# Tuning a nanobody against Hsp70-Hsp90 organizing protein 1

The target is Hsp70-Hsp90 organizing protein 1 from the grass family, Poaceae.

Target sequence, possibly a single domain: MPHYSNRSFCHLKIGAARDALVDANACISLQPDWPKAYYRKGAALMSLKEYKEARNAFMEGLKLDPSNLDIQNAYGEAEEAMIKNHSTGQSVEPLE

Starting nanobody, numbered sequentially like the target: QVQLVETGGGLVQTGGSLRLSCKASGRTYSIILMGWFRQAPGKERDFVAKINTVIDITTYADSVKGRFTISRDNASNMVYLLMNNLKPEDTAVYYCAAGRIWTPDSTRPSDYDYWGQGTQVTVSS

Backbone model:
Amino acid sequence: MPHYSNRSFCHLKIGAARDALVDANACISLQPDWPKAYYRKGAALMSLKEYKEARNAFMEGLKLDPSNLDIQNAYGEAEEAMIKNHSTGQSVEPLE
Amino acid sequence: QVQLVETGGGLVQTGGSLRLSCKASGRTYSIILMGWFRQAPGKERDFVAKINTVIDITTYADSVKGRFTISRDNASNMVYLLMNNLKPEDTAVYYCAAGRIWTPDSTRPSDYDYWGQGTQVTVSS
């Protein structure tokens, strides 16, 4: 099933999150002070369910653009996903 | 949702120091903004200091710059206000506040979603 097309360089299909991650890392290598590249990296990592790494990517974006609402919201979503997945994976007692 | 509890208030002499603490608990994952406000008798609740809890950018009211320091400890979900060189004008109830969105302009009470019950600071001459 095609899943969304959140694309760093217009990738469209299943597997797009891994390709978007590769492209975002390439953009960061070329221009490490570009907040949008870190946002794209974090979004790709969220799709791959790598929530800790996504949060860290969003944090780097916030260091560059502290008032960016999209990155602030994404950081919060990553933090929430980390907590819910950590508790679910390590507890017989769901948090909800 | 999010509970904030202040501690560290009390009576102190002019020129003295106090450190206020604010413990955040509950669903703290969405909190990017934390700050301190104060309310003297008969006055509005005034901004004191704020911190971005992700990247540690701090902002202070002009009346406390150079005397007060806001800081945080993410491991314990604590925010601190170190108050040095206290003056009688600093006498107030101090409130910890938290919000989901940080901007340079988040210095108004309406920018904050959660509030503590306050701790009294009294500075005697």

Every structure and binding outcome here is computed, not measured.

## Step 1: V54I/P104G

The binder's Val54 rests against target Met59 and Tyr75, while its Pro104 grazes target Ser67. What happens with isoleucine and glycine in their places?

Result: The variant is predicted to bind worse, and its position on the target is uncertain. Isoleucine may crowd the site, or glycine may loosen the CDR3 loop.

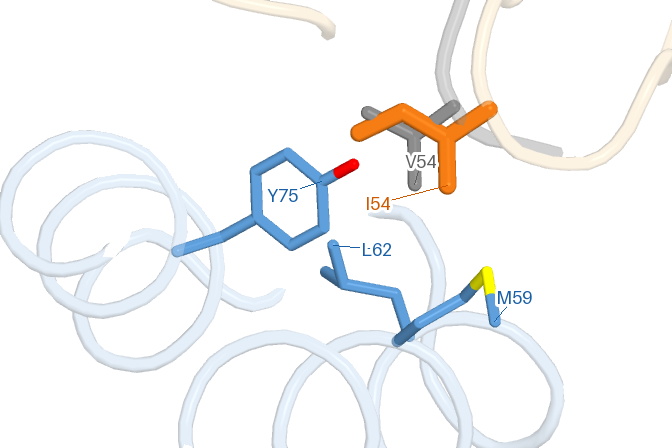
V54I beside target Met59, Leu62 and Tyr75, with the old side chain gray, the new one orange and target residues blue. These views use one predicted model apiece and draw its polar contacts as dashes; the description keeps to bonds found in a majority of the models.

## Step 2: V54F

Can phenylalanine take over from the binder's Val54 against target Met59 and Tyr75?

Result: The substitution is computed to be strongly unfavorable, with no reliable binding geometry. Both side chains are hydrophobic, so the ring's size or shape is the likely problem.

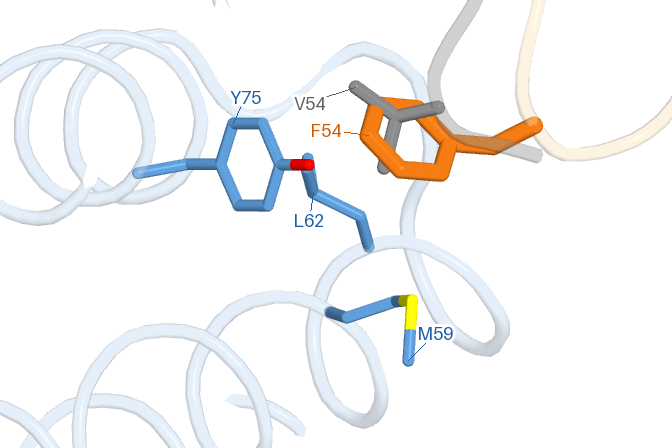
V54F near target Met59, Leu62 and Tyr75.

## Step 3: Y29W

In the binder's CDR1, Tyr29 lies across target Glu79, Glu80 and Ile83. What does tryptophan do here?

Result: Predicted binding is about the same, so tyrosine stays. Tryptophan meets the same residues, suggesting that either aromatic face can cover this stretch of helix.

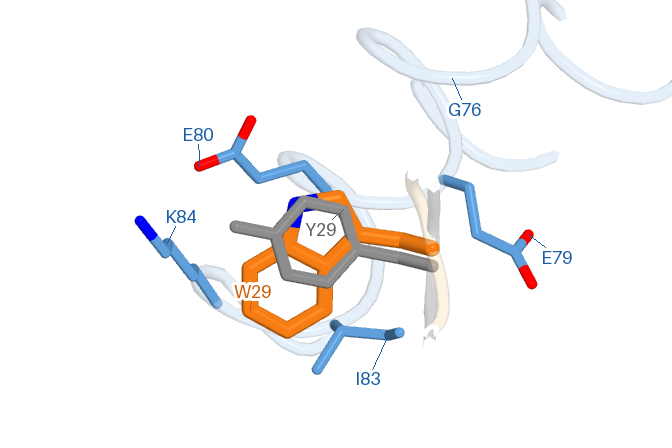
Y29W alongside target Glu79, Glu80 and Ile83.

## Step 4: I32G/I55T

The binder's Ile32 touches target Gln72, and its Ile55 sits against target Leu62, Lys63 and Pro66. How do two smaller residues fare?

Result: This is expected to be a much weaker binder, and it cannot be placed with confidence. Glycine removes a side chain and threonine brings a hydroxyl to a largely nonpolar contact. Either could be responsible.

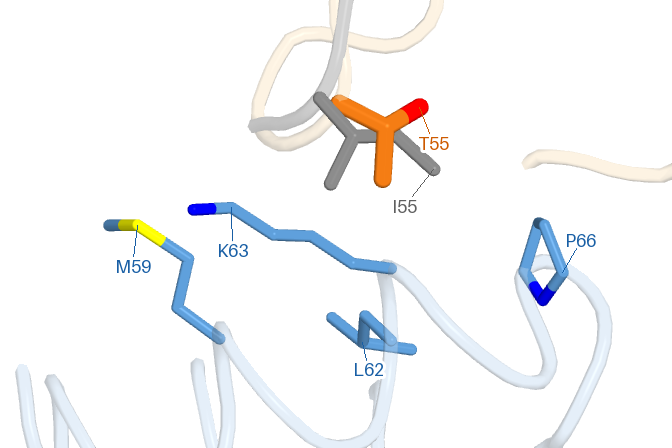
I55T, with the variant overlaid on the earlier pose, near target Leu62, Lys63 and Pro66.

## Step 5: Y29N

Can a small amide replace the binder's Tyr29 ring over target Glu79, Glu80 and Ile83?

Result: Asparagine is predicted to impair binding, and no dependable complex emerges. It probably covers too little of the surface that tyrosine and tryptophan both reach.

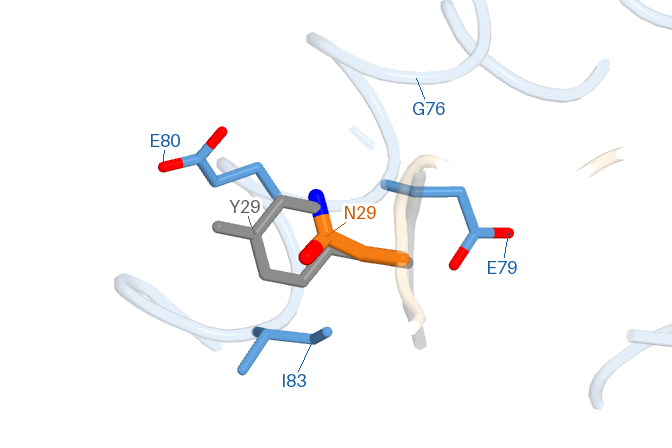
Y29N near target Glu79, Glu80 and Ile83.

## Step 6: I32N/I55L

What if the binder's Ile32, next to target Gln72, becomes asparagine, while its Ile55, against target Leu62, Lys63 and Pro66, becomes leucine?

Result: The pair is predicted to bind better and becomes the running best. Both positions keep their partners, so the contacts do not explain the gain. An amide may suit the polar glutamine while leucine preserves hydrophobic packing, but this step cannot separate their effects.

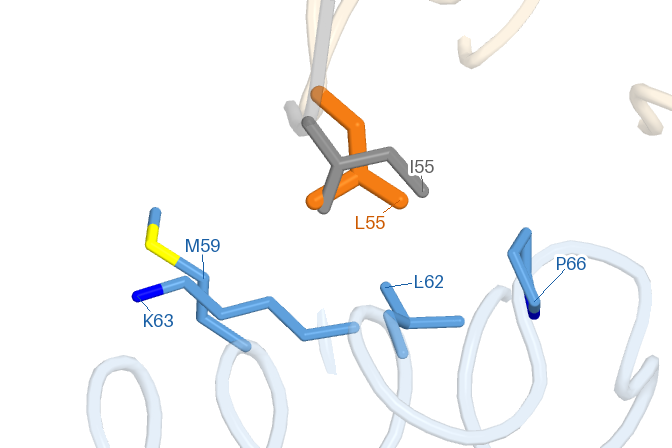
I55L beside target Leu62, Lys63 and Pro66.

## Step 7: Y29F/L55S

The binder's Tyr29 now hydrogen-bonds to target Glu80 as well as lying along that helix, and its Leu55 meets target Leu62, Lys63 and Pro66. How do phenylalanine and serine compare?

Result: The combination is strongly disfavored by the calculation, which finds no convincing placement. Phenylalanine lacks the hydrogen-bonding hydroxyl, and serine gives up most of leucine's hydrocarbon. Either loss, or both, may matter.

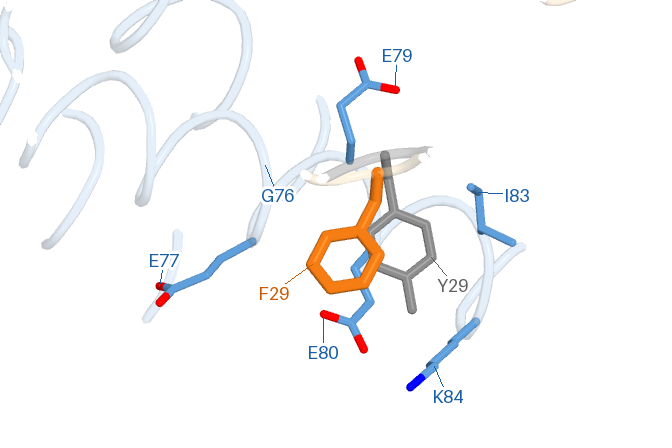
Y29F, with the variant superimposed on the earlier pose, near target Glu79, Glu80 and Ile83.

## Step 8: I101V/W102Y

In the binder's CDR3, Ile101 contacts target Leu69 and Gln72. Its neighbor Trp102 covers target Pro66 and Ser67 and makes a backbone hydrogen bond to Gln72. What comes of shrinking both?

Result: The variant is predicted to bind far worse, with its geometry unresolved. Each substitution keeps its chemical class, so lost volume or altered shape at one or both sites is a plausible cause.

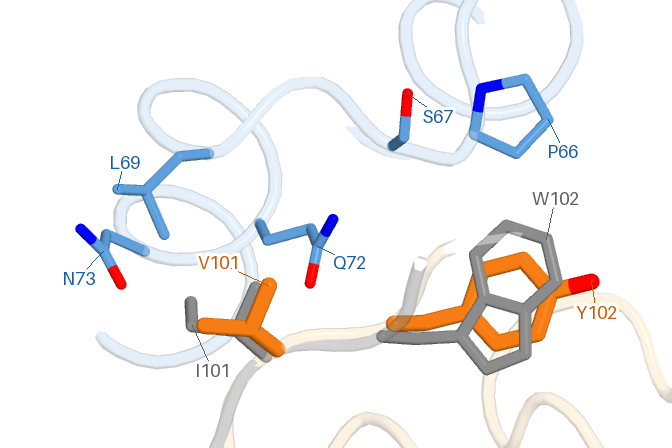
I101V/W102Y with target Pro66, Ser67, Leu69 and Gln72.

## Step 9: N52K

Asn52, in the binder's CDR2, only brushes target Pro66. What does a long, positively charged lysine do?

Result: It is computed to be highly unfavorable and yields no trustworthy pose. Lysine may force a charge into a confined space with no partner to compensate for the water it sheds.

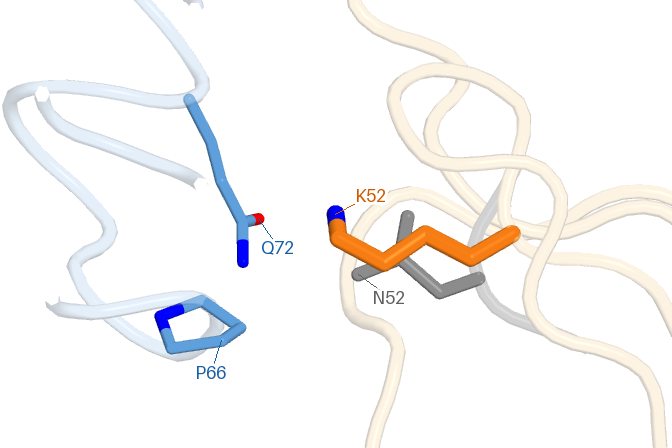
N52K near target Pro66 and Gln72.

## Step 10: I101Y

How does tyrosine compare with the binder's Ile101 against target Leu69 and Gln72?

Result: The substitution is predicted to improve binding and joins I32N/I55L in the running best. Tyr101 keeps both contacts and also reaches target Asn73, forming a hydrogen bond. Its ring probably supplies the packing while its polar tip suits the amide.

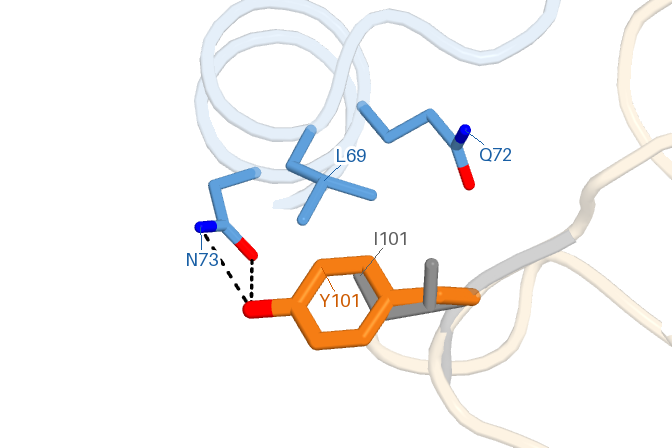
I101Y against target Leu69, Gln72 and Asn73.

## Step 11: L55I

Does it matter if the binder's Leu55, nestled against target Leu62, Lys63 and Pro66, returns to isoleucine?

Result: Predicted binding hardly changes, and leucine is kept. Isoleucine touches the same residues, although binder Thr103 loses contact with target Ser67. The isomers look interchangeable, which suggests that I32N drove the gain in step 6.

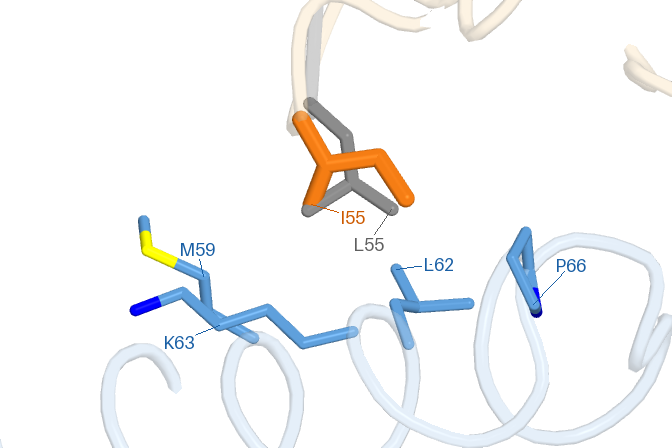
L55I beside target Leu62, Lys63 and Pro66.

## Step 12: Y29P/I57L

In the running best, Tyr29 hydrogen-bonds to target Glu80 and leans on it and Ile83, while binder Ile57 touches target Pro66. What follows from proline and leucine at these sites?

Result: A much weaker binder is expected. Leu57 still meets target Pro66, but Pro29 touches only Glu80, without the hydrogen bond. Proline, which also restricts the backbone, is the likelier cause, though the two substitutions are not tested apart.

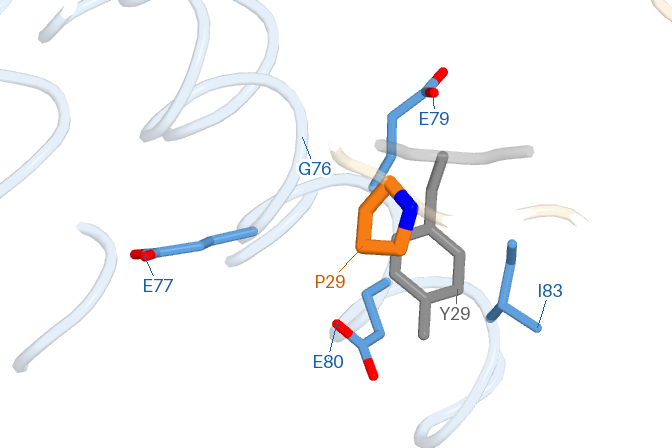
Y29P near target Glu79, Glu80 and Ile83.

## Step 13: R100K

The binder's Arg100 makes only glancing contact with target Gln72 and Asn73. Does lysine behave differently?

Result: The swap is computed to be roughly neutral, so arginine remains. Lysine keeps the charge and the same faint contacts, which may be why little changes.

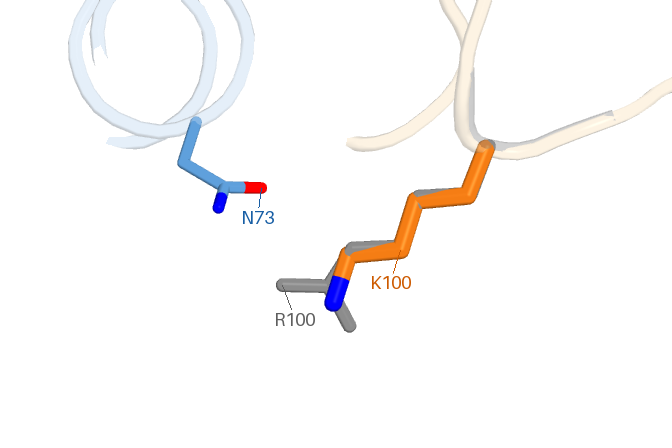
R100K next to target Asn73.

## Step 14: N52F

What happens when the binder's Asn52, just within reach of target Pro66, becomes phenylalanine?

Result: The variant is predicted to bind about equally well and is not adopted. Phe52 presses against target Leu62, Pro66 and Gln72. However, binder Asn32 and Tyr101 both lose target Gln72, and binder Leu55 loses Pro66. The ring seems to gain its contacts at its neighbors' expense.

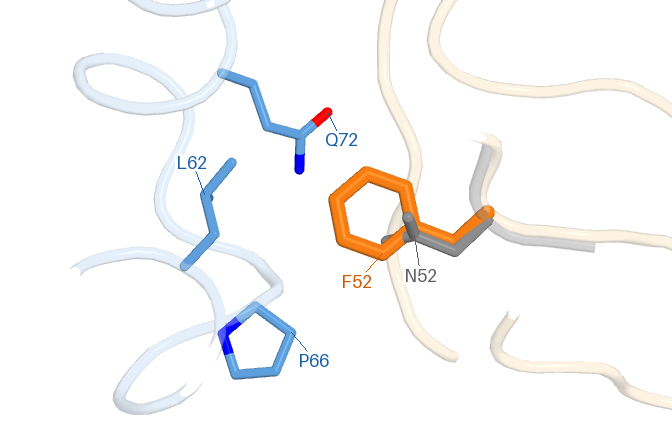
N52F among target Leu62, Pro66 and Gln72.

## Step 15: Y29R

The binder's Tyr29 lies against target Glu80 and Ile83, hydrogen-bonding to the glutamate. How does arginine fare on this acidic stretch?

Result: It is disfavored by the calculation. Arg29 reaches target Glu79, Glu80 and Ile83, but the hydrogen bond is gone. Opposite charge apparently does not make up for trading a rigid ring for a flexible chain.

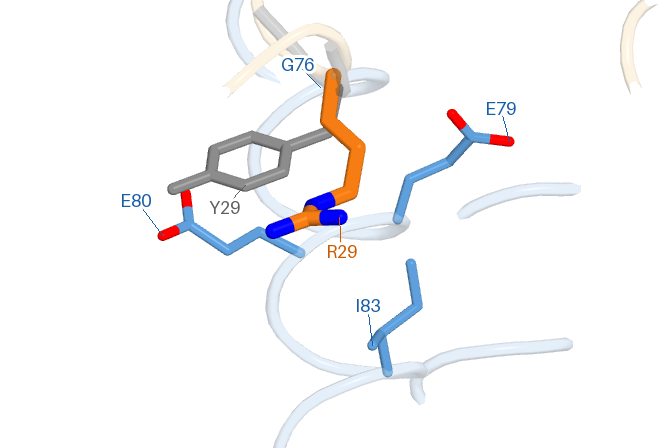
Y29R alongside target Glu79, Glu80 and Ile83.

## Step 16: N32T

Can threonine, also small and polar, stand in for the binder's Asn32 against target Gln72?

Result: The variant is predicted to bind worse. Thr32 keeps the contact and even adds a hydrogen bond to Gln72, so the contacts leave this outcome unexplained.

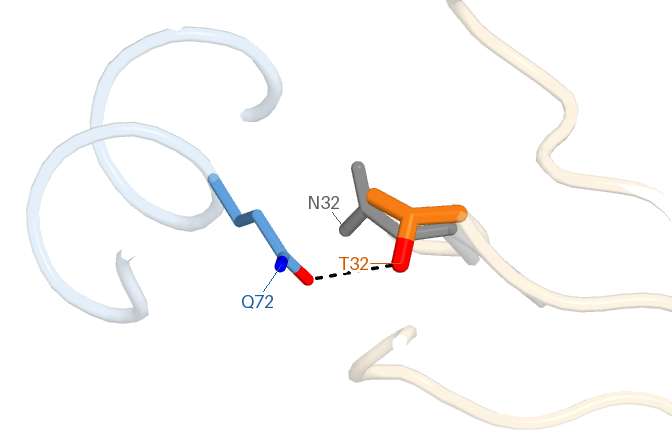
N32T beside target Gln72.

## Step 17: N52H

What does histidine do in place of the binder's Asn52, which merely skims target Pro66?

Result: It is favored by the calculation and enters the running best. His52 settles against Pro66 and hydrogen-bonds to its backbone. A compact polar ring probably fills the space while offering a bond that phenylalanine cannot make, without lysine's length and full charge.

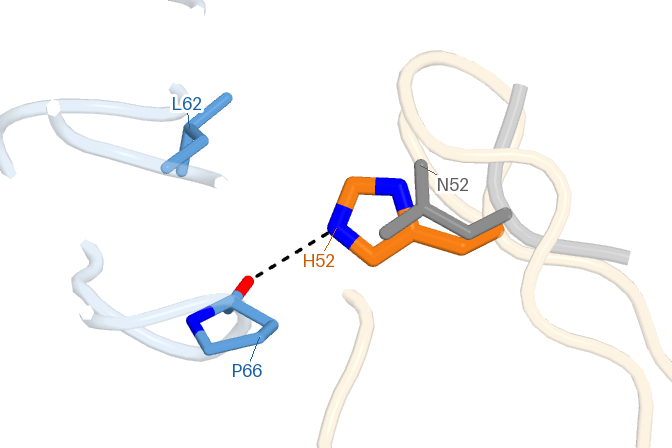
N52H near target Leu62 and Pro66.

## Step 18: V54Y

The binder's Val54 now touches target Met59, Leu62 and Tyr75. How does this hydrophobic patch respond to tyrosine?

Result: The substitution is predicted to impair binding, so valine stays. Tyr54 retains only target Tyr75. As with phenylalanine, the ring may be too bulky to sit where valine does.

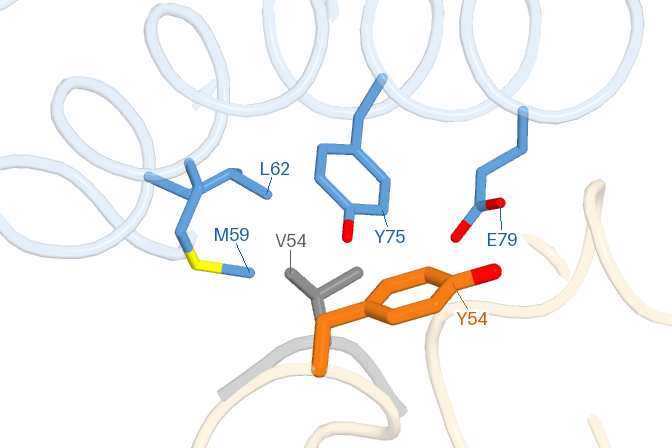
V54Y with target Met59, Leu62 and Tyr75.

## Step 19: Y101I

The binder's Tyr101 spans target Leu69, Gln72 and Asn73, hydrogen-bonding to the last. With binder His52 in place, what does restoring isoleucine do?

Result: The reversal is computed to be unfavorable and is dropped. Ile101 keeps Leu69 and Gln72 but loses Asn73, supporting the idea that tyrosine's extra reach matters.

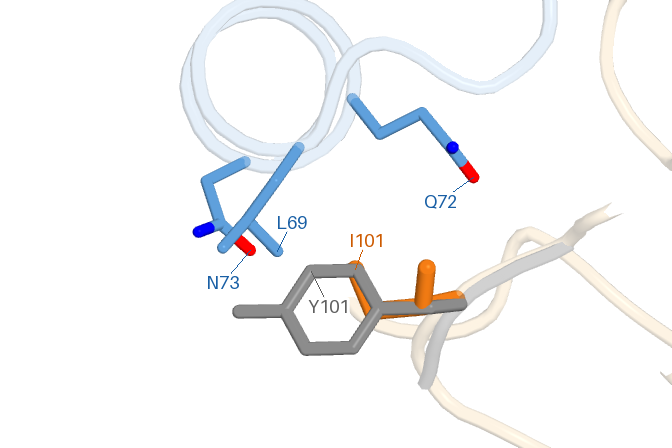
Y101I against target Leu69, Gln72 and Asn73.

## What this target wants from a binder

The best design carries I32N/N52H/I55L/I101Y. It is predicted to bind far better than the starting nanobody, and its interface is modelled with confidence.

Final sequence: QVQLVETGGGLVQTGGSLRLSCKASGRTYSINLMGWFRQAPGKERDFVAKIHTVLDITTYADSVKGRFTISRDNASNMVYLLMNNLKPEDTAVYYCAAGRYWTPDSTRPSDYDYWGQGTQVTVSS

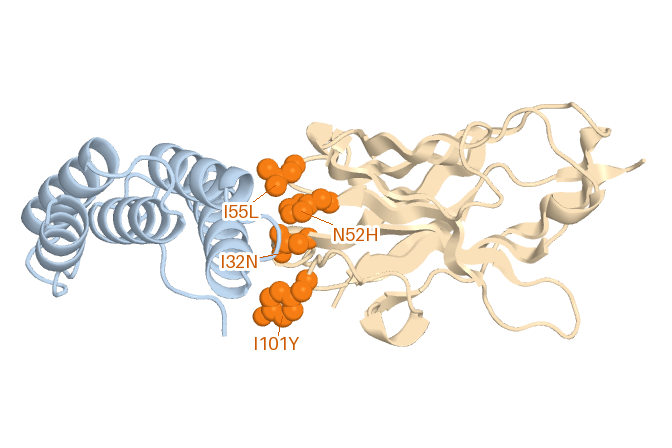
The final complex, with the target pale blue, the binder pale orange and side chains that differ from the start as orange spheres.

In the binder's CDR2, the predictions favor aliphatic side chains on the target's nonpolar surface: Val54 against Met59, Leu62 and Tyr75, and leucine or isoleucine at 55 against Leu62, Lys63 and Pro66. Target Pro66 is a hub, also meeting binder His52, Ile57 and Trp102. Of the residues tried at 52, histidine does best, probably by combining packing with a hydrogen bond to the target backbone.

Around target Gln72 and Asn73, the calculations prefer asparagine at binder position 32 and tyrosine at 101. Binder Trp102 keeps its backbone hydrogen bond to Gln72, and Arg100 also bonds to Asn73 in the final model. At binder position 29, facing target Glu80, tyrosine or tryptophan is favored.

The predictions argue against aromatic rings at binder position 54, lysine at 52, threonine at 32, and asparagine or arginine at 29. Small polar residues at 55, proline at 29 and smaller side chains at 101 and 102 also look risky, although that evidence comes only from paired substitutions.